Biochemist: The target is a transcriptional regulator from Hafnia alvei: MDLKTYLKSNRITQQQFADIVGCSQSSISSVIKGKSKFGPETAVEVAAATNYEVTPHELRPTIFIRPTDGIPEEHQNTTKEN

The starting binder is an antibody Fv: VH: QVQLVQSGAEVKKPGSSVKVSCKASGGSVNTGGISWVRQAPGQGLEWMGWIFPVLRATNYAQKFQGRVIITADESSNTAYMELNSLKSEDTAVYYCAKNDVIFDDDDDDSDAVVLDIWGQGTMVTVSS VL: DIVLTQTPLSLPVSLGDQASISCRSSQSLIDDFGNNQLHWYLQKPGQSPKLLIYKASSRFSGVPDRFSGSGSGTDFTLKISRVEAEDLGVYFCSQIVKDLIITFGAGTKLELK

This is the structural model for those sequences.
Amino acid sequence: MDLKTYLKSNRITQQQFADIVGCSQSSISSVIKGKSKFGPETAVEVAAATNYEVTPHELRPTIFIRPTDGIPEEHQNTTKEN
Amino acid sequence: QVQLVQSGAEVKKPGSSVKVSCKASGGSVNTGGISWVRQAPGQGLEWMGWIFPVLRATNYAQKFQGRVIITADESSNTAYMELNSLKSEDTAVYYCAKNDVIFDDDDDDSDAVVLDIWGQGTMVTVSS
Amino acid sequence: DIVLTQTPLSLPVSLGDQASISCRSSQSLIDDFGNNQLHWYLQKPGQSPKLLIYKASSRFSGVPDRFSGSGSGTDFTLKISRVEAEDLGVYFCSQIVKDLIITFGAGTKLELK
């Protein structure tokens, strides 16, 4: 799912998420608004913090070309209904 | 409507530990975060820490670092606060409260984080 | 760490009086979106705290309009236009701006003369 939807559905603000994952709130806001993109390392860190509900592919499709790229193998076997 | 119901009062000896429970009903313990706040008799409110179960994240006030453990159990819809190495100064009412978000609009730019829902409090008395 | 200083610590009033409570922050409470992340709680005797005002001036659901909040940055005020018996208790200001650390002021006890 996209990061905006993830934060809304879990009732987490951009500031809370930024502080928890260790990036700037302005970076998260800029990415959600489509004004910038996470670097590849930050995209993996953000994805990991969401337990891969938001994937590196969803954050950076031109770097993580396949849907499972940047996801550890043990997390690729997690089944979701949706 | 979310409600938080805490475990009953406890009397403890110095050097022991206490584990207070906070059961959510009408909502999930996993939605937003849960803070623990204490109040010594006749004193103000003191934040101890929070848990955001969805993010698998905790943060503790520096004063309690190393003595407090905050956990959540999704299956029982319950959060817990454990305080170790108890001293007489730890005599207080312990509250759990939801770290919740007030969304003013869909822009997310005007959101507020508040403690809008509080448990009834748990009196913990530490005496020799 | 952000420190919140409330004044006065005790505020004796008569019913029907206007009351004014100050909260001063050691750092600006304006977030990156320009919102003042300062909140007010009332704790009545023997009860859990309850939210009154969020973001300096917004009344929470069910809070009477005799409560008003104002201020920006570091200086904030809670006013009660006409104190009623149900308004007695301890008022706390609170903040959460960075690192998800919650800070409370020491409280202001609103009590009858």
């Amino acid at each position: 799912m996209d990061l905006k939807t993830y934060l809304k559905s879990n009732r987490i603000t951009q500031q809370q998420f930024a502080d928890i994952v260790g990036c700037s709130q302005s970076s998260i806001s800029s990415v959600i608004k489509g004004k910038s993109k996470f670097g590849p390392e930050t995209a993996v860190e953000v994805a990991a913090a969401t337990n891969y509900e938001v994937t590196p592919h969803e954050l950076r499709p031109t770097i993580f070309i396949r849907p499972t790229d940047g996801i550890p193998e043990e997390h690729q076997n997690t089944t979701k209904e949706n | 409507q979310v409600q938080l119901v805490q475990s009953g009062a406890e009397v403890k000896k110095p050097g022991s530990s206490v584990k207070v429970s906070c059961k959510a009903s009408g909502g999930s313990v996993n939605t937003g975060g849960i803070s623990w706040v204490r109040q010594a008799p006749g004193q103000g409110l003191e934040w101890m820490g929070w848990i955001f179960p969805v993010l698998r994240a905790t943060n503790y006030a520096q004063k309690f670092q190393g003595r407090v453990i905050i956990t959540a159990d999704e299956s029982s819809n319950t959060a817990y606060m454990e305080l170790n190495s108890l001293k007489s100064e730890d005599t207080a009412v312990y509250y759990c409260a939801k770290n919740d978000v007030i969304f003013d609009d869909d822009d997310d730019d005007s959101d507020a984080v508040v403690l809008d829902i509080w448990g009834q409090g748990t009196m913990v008395t530490v005496s020799s | 760490d952000i420190v919140l200083t409330q004044t006065p610590l005790s505020l004796p009033v008569s019913l029907g009086d206007q009351a004014s409570i100050s909260c001063r922050s050691s750092q600006s409470l304006i977030d990156d979106f320009g919102n003042n992340q300062l909140h007010w709680y009332l704790q009545k005797p023997g009860q859990s705290p309850k939210l009154l005002i969020y973001k300096a001036s917004s009344r929470f659901s069910g809070v009477p309009d005799r409560f008003s909040g104002s201020g920006s940055g570091t200086d904030f005020t809670l006013k009660i236009s006409r104190v009623e018996a149900e308004d007695l208790g301890v008022y706390f200001c609170s903040q959460i701006v960075k690192d998800l650390i919650i800070t409370f002021g020491a409280g202001t006890k609103l009590e009858l003369k």

Where do they meet?

Structural biologist: The site spans helical residues from Lys4 to Lys33, including the Arg11–Thr13 loop, and extends to Ala48–Asn51. Residues prefixed H: or L: belong to the antibody's heavy or light chain, numbered sequentially; unprefixed ones are the target's. Every structure and outcome here is computed, not measured. Each trial modifies the working design, the best so far, and is compared with it.

Biochemist: Could H:Thr31→Arg + H:Leu55→Asn give a tighter hold on the target?

Structural biologist: No, the predicted hold is looser, and the model cannot place the binder reliably. H:Thr31, in CDR-H1, lies against Arg11, while H:Leu55, in CDR-H2, nestles among Tyr6, Ile12, Phe17 and Ile20. Arginine might repel Arg11, and polar asparagine seems ill suited to that hydrophobic patch. Either could be responsible.

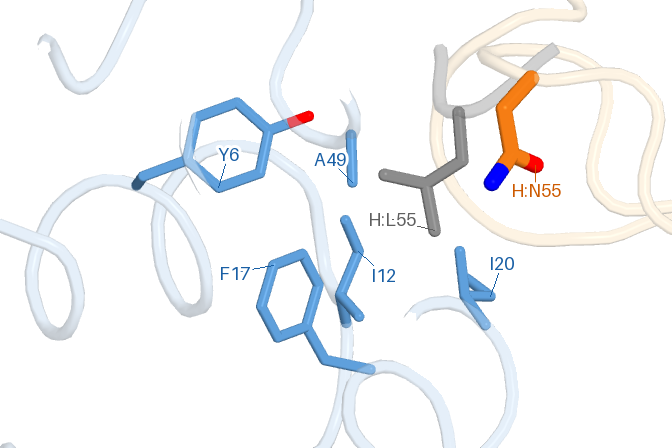
H:Leu55→Asn beside Tyr6, Ile12, Phe17 and Ile20, with the old side chain gray, the new one orange and target residues blue. Here and below, any dashes link polar atoms that lie close in one sampled model; only those that persist from model to model count as bonds in the text.

Biochemist: How does H:Gly32→Arg + H:Asp109→Asn change binding?

Structural biologist: It erodes predicted binding, leaving no dependable pose. H:Gly32 in CDR-H1 makes a backbone-to-backbone hydrogen bond with Asn10, a close approach that arginine may obstruct. H:Asp109 in CDR-H3 has no consistent contact at this stage, though its swap could contribute.

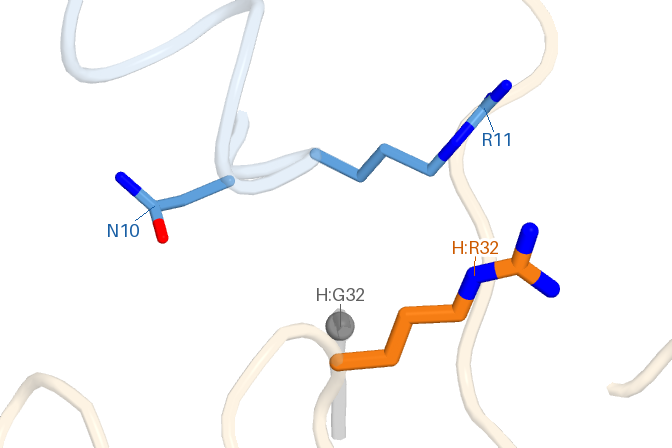
H:Gly32→Arg beside Asn10 and Arg11.

Biochemist: In the model, does H:Leu55→Phe + H:Asp106→Asn tighten or loosen the complex?

Structural biologist: It loosens it, and the pose becomes uncertain. Phenylalanine remains hydrophobic, but its ring may not fit where leucine does. H:Asp106 in CDR-H3 only grazes Lys4 and Lys8, so I suspect position 55 more.

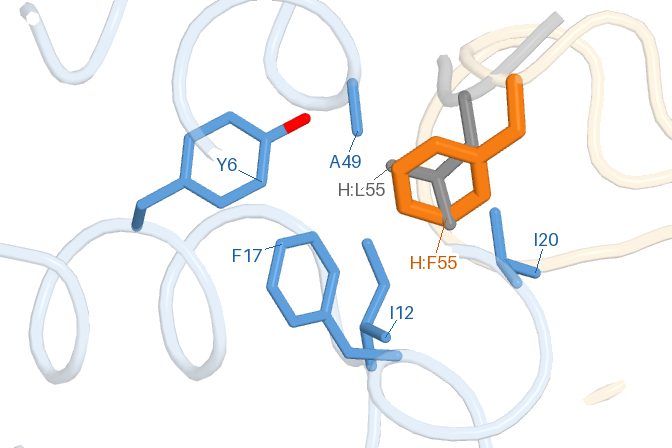
H:Leu55→Phe beside Tyr6, Ile12, Phe17 and Ile20.

Biochemist: Would H:Val101→Leu + L:Leu100→Ile make the binder better?

Structural biologist: Probably not; it looks unchanged. H:Val101 in CDR-H3 touches Arg11 and Thr13 and hydrogen-bonds to Arg11 through its backbone; leucine keeps no regular contact, and H:Phe103 also leaves Arg11. In CDR-L3, L:Ile100 trades Gln16 and Ile20 for Asp19. The contacts don't explain why these losses cost so little.

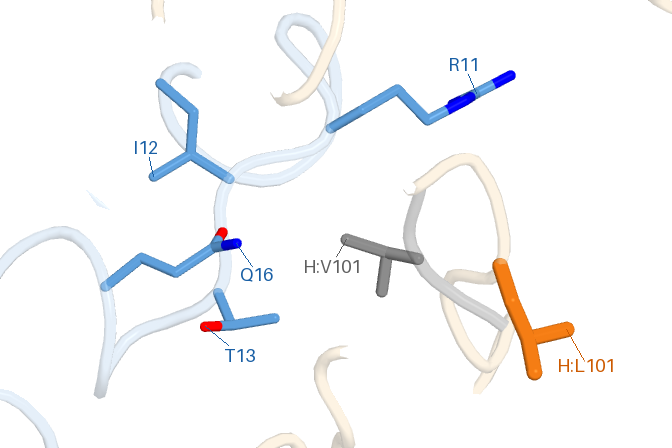
H:Val101→Leu beside Arg11, Ile12, Thr13 and Gln16.

Biochemist: Could H:Gly32→Trp tighten the hold?

Structural biologist: No, the predicted hold is looser, with no trustworthy pose. This time the swap stands alone. I infer that the backbone's approach to Asn10 leaves too little room for a large side chain, or needs glycine's flexibility.

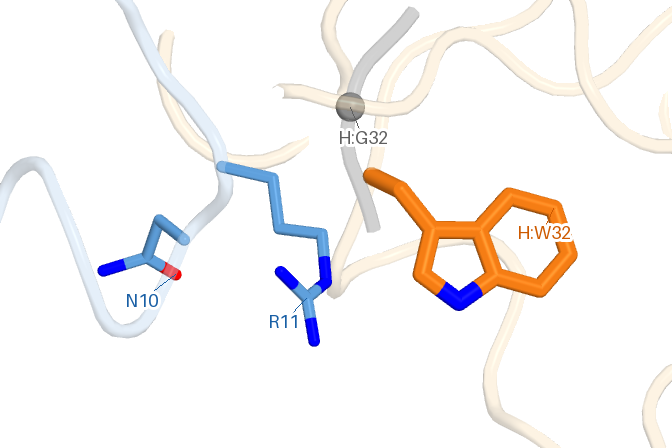
H:Gly32→Trp beside Asn10 and Arg11.

Biochemist: What does L:Phe33→Tyr do to binding?

Structural biologist: It leaves predicted binding about as is. This CDR-L1 phenylalanine rests against Gln25, and tyrosine hydrogen-bonds to it instead, while H:Phe52 in CDR-H2 loses Ile20. The new bond may merely replace one with water.

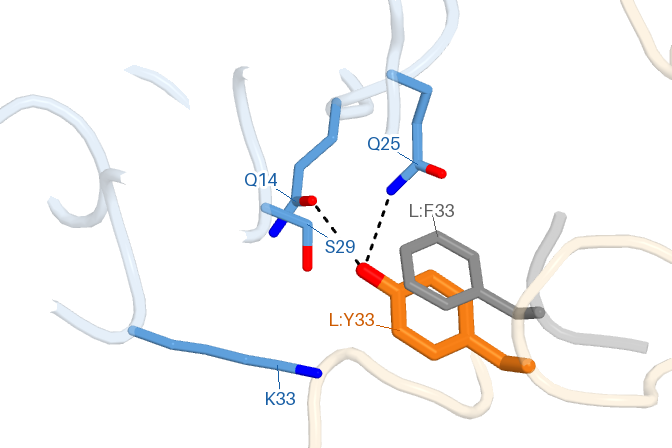
L:Phe33→Tyr with Gln14, Gln25, Ser29 and Lys33.

Biochemist: Does H:Asp108→Gln tighten or loosen the modelled complex?

Structural biologist: Neither, appreciably. A salt bridge from CDR-H3 to Lys8 gives way to glancing contacts with Lys4, Leu7, Lys8, Ile12 and Gln14, and H:Phe52 again leaves Ile20. The bridge seems worth little here, as is common when water competes for the charges.

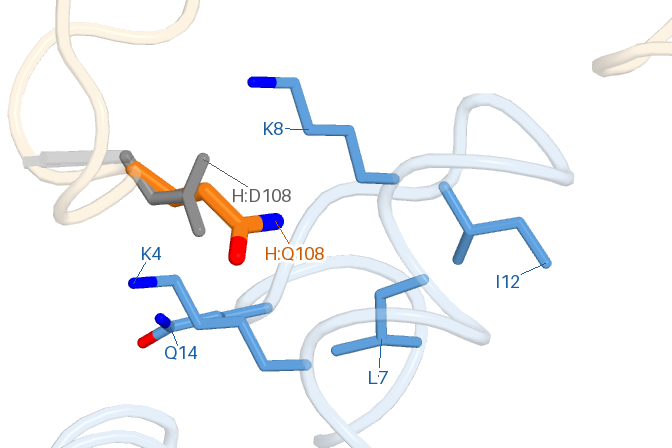
H:Asp108→Gln with Lys4, Leu7, Lys8, Ile12 and Gln14.

Biochemist: Would H:Gly32→Leu + H:Leu55→Val be an improvement?

Structural biologist: Probably not; it looks worse, and no convincing pose emerges. Leucine may crowd the approach to Asn10, while the shorter valine may fall short of the hydrophobic patch. Their effects can't be separated.

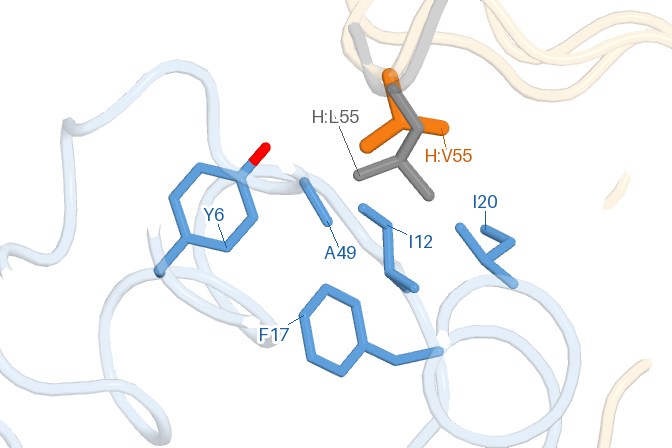
H:Leu55→Val beside Tyr6, Ile12, Phe17 and Ile20.

Biochemist: Could H:Asp106→Gln give a firmer hold?

Structural biologist: No, the predicted hold stays similar. The faint contacts with Lys4 and Lys8 fade, as does that between H:Phe52 and Ile20. This charge appears dispensable, which adds to my suspicion of H:Leu55→Phe in the earlier pair.

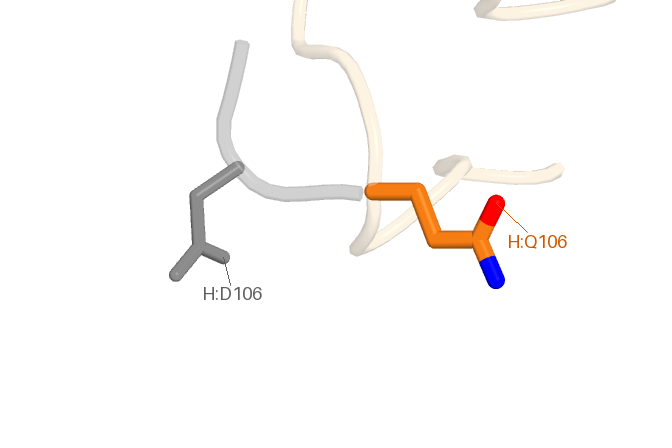
H:Asp106→Gln, with the old binder laid onto the new pose and no target residue close enough to draw.

Biochemist: How does H:Leu55→Val + L:Asp99→Ile affect binding?

Structural biologist: It erodes predicted binding, and the binder's placement is unreliable. L:Asp99 in CDR-L3 hydrogen-bonds through its backbone to Asp19, despite their like charges. Isoleucine should remove that repulsion, but any benefit may be outweighed by valine's poorer fit, or isoleucine may itself disturb the loop.

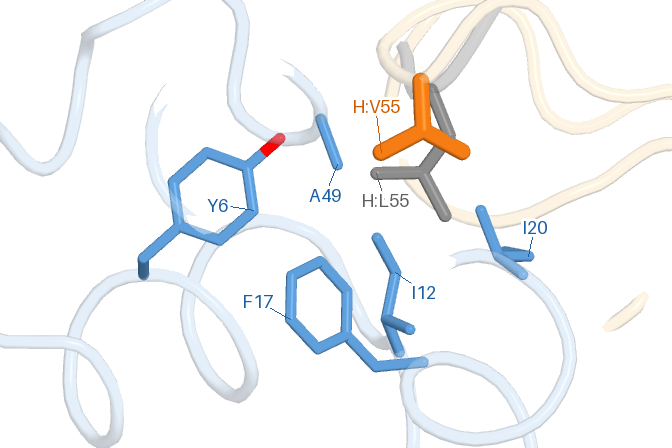
H:Leu55→Val with Tyr6, Ile12, Phe17, Ile20 and Ala49.

Biochemist: In the model, does H:Val101→Ile + L:Leu100→Phe tighten or loosen the complex?

Structural biologist: It loosens it, with no settled pose. Both side chains grow, one by Arg11 and Thr13, the other by Gln16 and Ile20. Size alone is an incomplete explanation, since leucine at H:101 was tolerated in its pairing; shape may matter at either position.

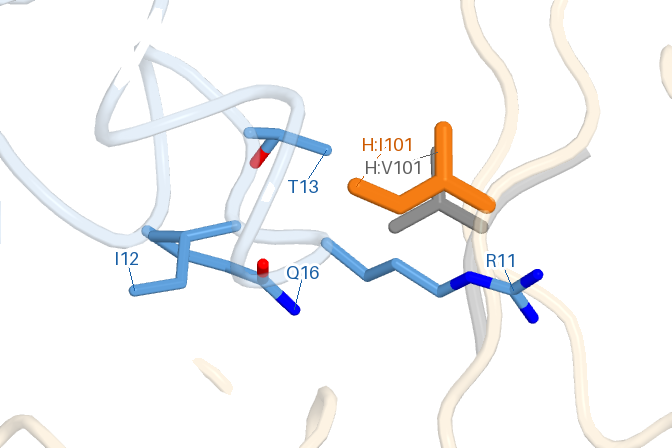
H:Val101→Ile beside Arg11, Ile12, Thr13 and Gln16.

Biochemist: Would L:Asp32→Tyr + L:Asp99→Arg make a better binder?

Structural biologist: Probably not; it looks much the same. In CDR-L1, L:Asp32 only brushes Gln15 and Gln25, whereas tyrosine lies against Gln25 and Ser26. L:Arg99 keeps the backbone bond to Asp19 and removes the like-charge pairing, but forms no salt bridge. H:Phe52 loses Ile20. The charge at L:99 doesn't seem to be limiting.

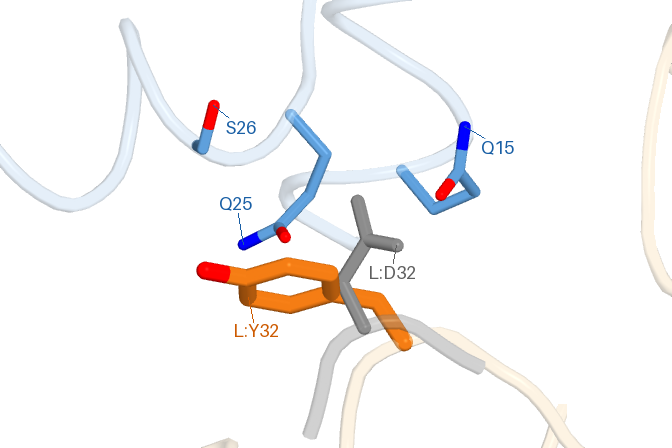
L:Asp32→Tyr with Gln15, Gln25 and Ser26.

Biochemist: Could H:Gly32→Trp + H:Leu55→Tyr tighten the hold?

Structural biologist: No, the predicted hold is looser and the pose doubtful. Tryptophan by Asn10 already does that on its own, so all we learn about tyrosine in the hydrophobic patch is that it offers no rescue.

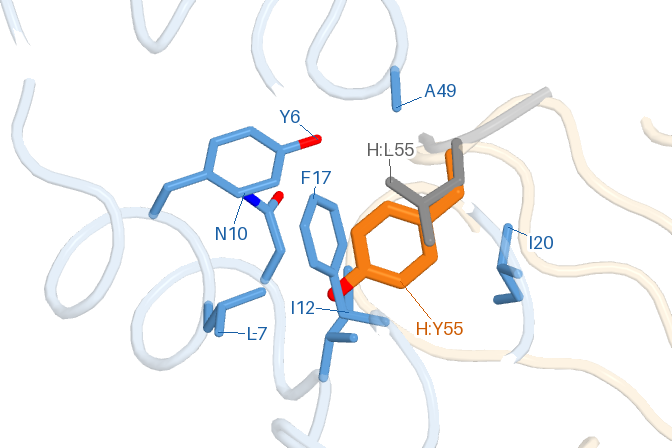
H:Leu55→Tyr, with the variant laid onto the earlier design's pose, beside Tyr6, Ile12, Phe17 and Ile20.

Biochemist: How does H:Phe103→Tyr + H:Val113→Ala change binding?

Structural biologist: It greatly boosts predicted binding, and becomes the working design. Both positions are in CDR-H3. Phenylalanine lay against Lys8 and Arg11; tyrosine stays on Lys8 and hydrogen-bonds to its backbone. Alanine only skims Thr13 and Gln16, where valine sat snugly. L:Phe33 gains Ser29, while H:Phe52 loses Ile20. The hydroxyl may anchor the loop and the smaller residue may let it settle, but the gain belongs to the pair.

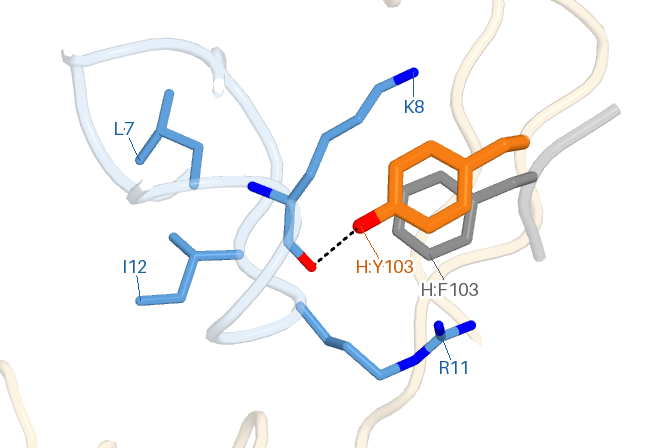
H:Phe103→Tyr with Leu7, Lys8, Arg11 and Ile12.

Biochemist: Does H:Asp111→Glu + L:Ile30→Gln tighten or loosen the modelled complex?

Structural biologist: It tightens it, so both swaps join the working design. H:Asp111 in CDR-H3 hardly reached Thr13. The longer glutamate lies along Thr13 and Gln14, hydrogen-bonding to Gln25 and to the backbone of Gln14 and Gln15. H:Asp108 gains a backbone bond to Gln14, and L:Asp31 bonds to Gln25. Some packing lapses: H:Leu55 with Ile20, H:Asp100 with Arg11, and H:Val101 with Ile12. Position L:30, in CDR-L1, has no lasting contact either way, so glutamate is the likelier cause, though it isn't tested alone.

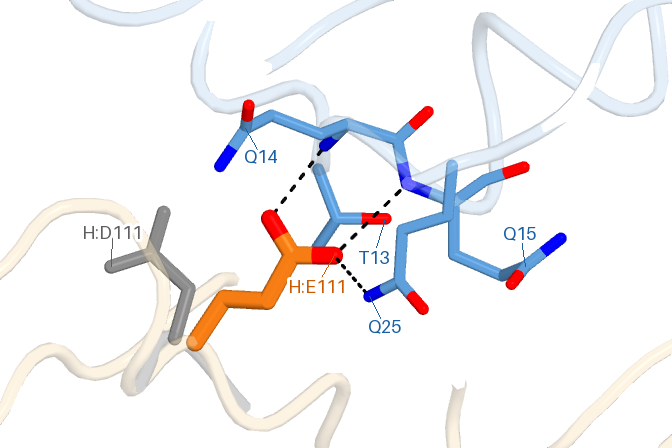
H:Asp111→Glu with Thr13, Gln14, Gln15 and Gln25.

Biochemist: Would L:Ile96→Tyr make the binder better?

Structural biologist: Probably, yes, and it enters the working design. This CDR-L3 isoleucine had no persistent contact. Tyrosine reaches Gln15 and Gln16, pressing against them and hydrogen-bonding to their backbone and to Asp19. A long ring with a polar tip seems well matched to this polar helix. In the heavy chain, H:Phe52 and H:Leu55 regain Ile20 as H:Trp50 leaves it, and H:Val101 regains Ile12.

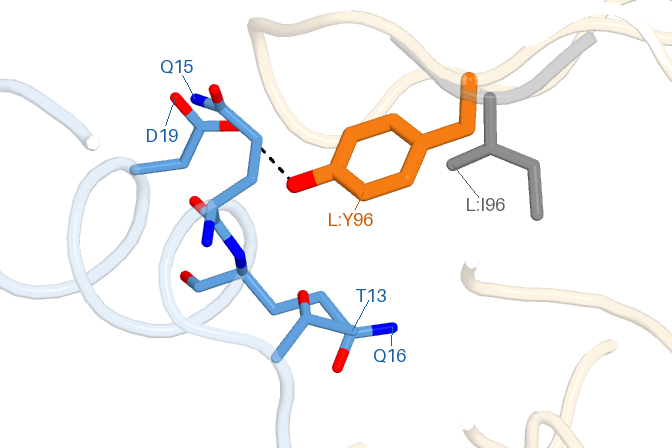
L:Ile96→Tyr with Thr13, Gln15, Gln16 and Asp19.

Biochemist: Could H:Tyr103→Phe + L:Leu100→Trp give a tighter hold?

Structural biologist: No, the predicted hold is looser. Phenylalanine keeps Lys8 and regains Arg11. Tryptophan preserves leucine's current contacts with Asp19 and Ile20 and adds a bond to Asp19's backbone, while H:Trp50 picks up Gln16. The contacts don't explain the decline, especially as H:Tyr103 no longer shows its hydrogen bond in the working design. Either the lost hydroxyl or the added bulk might matter.

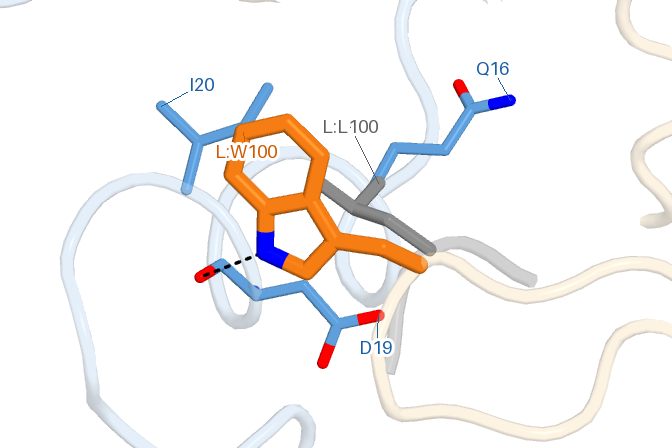
L:Leu100→Trp with Gln16, Asp19 and Ile20.

Biochemist: What does H:Asp100→Tyr + L:Asp32→Ser do to binding?

Structural biologist: It leaves predicted binding about as is. In CDR-H3, tyrosine still touches Arg11 but forfeits aspartate's salt bridge. L:Asp32 by now bonds to both Gln25 and Ser26; serine keeps only Gln25. H:Val101 loses its backbone bond to Arg11, and L:Phe33 exchanges Ser26 for Gln14. New contacts from H:Trp50 to Gln16 and from H:Arg56 to Ala49's backbone may compensate.

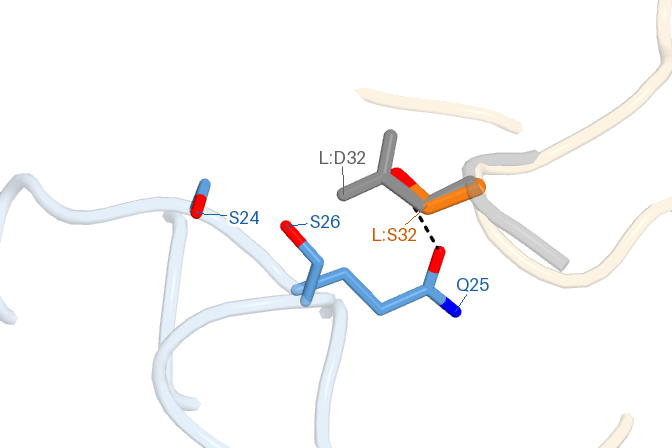
L:Asp32→Ser with Ser24, Gln25 and Ser26.

Biochemist: Which design comes out best overall?

Structural biologist: The one carrying H:Phe103→Tyr + H:Val113→Ala + H:Asp111→Glu + L:Ile30→Gln + L:Ile96→Tyr. It is predicted to bind far better than the start, with a confidently modelled interface: VH: QVQLVQSGAEVKKPGSSVKVSCKASGGSVNTGGISWVRQAPGQGLEWMGWIFPVLRATNYAQKFQGRVIITADESSNTAYMELNSLKSEDTAVYYCAKNDVIYDDDDDDSEAAVLDIWGQGTMVTVSS VL: DIVLTQTPLSLPVSLGDQASISCRSSQSLQDDFGNNQLHWYLQKPGQSPKLLIYKASSRFSGVPDRFSGSGSGTDFTLKISRVEAEDLGVYFCSQYVKDLIITFGAGTKLELK

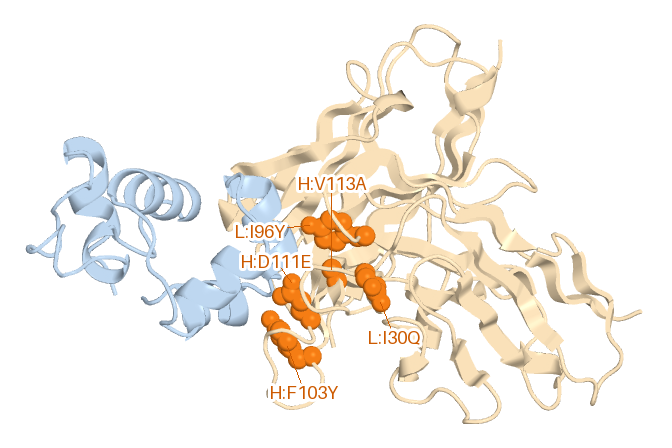
The whole final complex, with the target pale blue, the binder pale orange and side chains that differ from the start shown as orange spheres.

Biochemist: So what does this target want from a binder?

Structural biologist: The predictions favor keeping glycine at H:32 for the backbone bond to Asn10, and leucine at H:55 against Tyr6, Ile12, Phe17 and Ile20. Every variant altering either fared worse, although H:55 was never changed alone. H:Phe52 and L:Leu100 also cover Ile20, while H:Asp100 and H:Val101 hold Arg11.

The gains come with side chains long enough to hydrogen-bond to the target's backbone: tyrosine at L:96 by Gln15 and Gln16, the only improvement shown in isolation; glutamate at H:111 by Gln14 and Gln15; and tyrosine at H:103 by Lys8, paired with a small alanine at H:113. Around them, CDR-L1 grips Gln25 and Ser26, and H:Asp108 and H:Asp109 pair with Lys4, Lys8 and Lys33.

The models argue against bulk at H:32 and, more tentatively, against aromatics at L:100 or changing leucine's shape or polarity at H:55. They also offer little reward for swapping charges at H:106, H:108 or L:99 alone or in the pairings tried.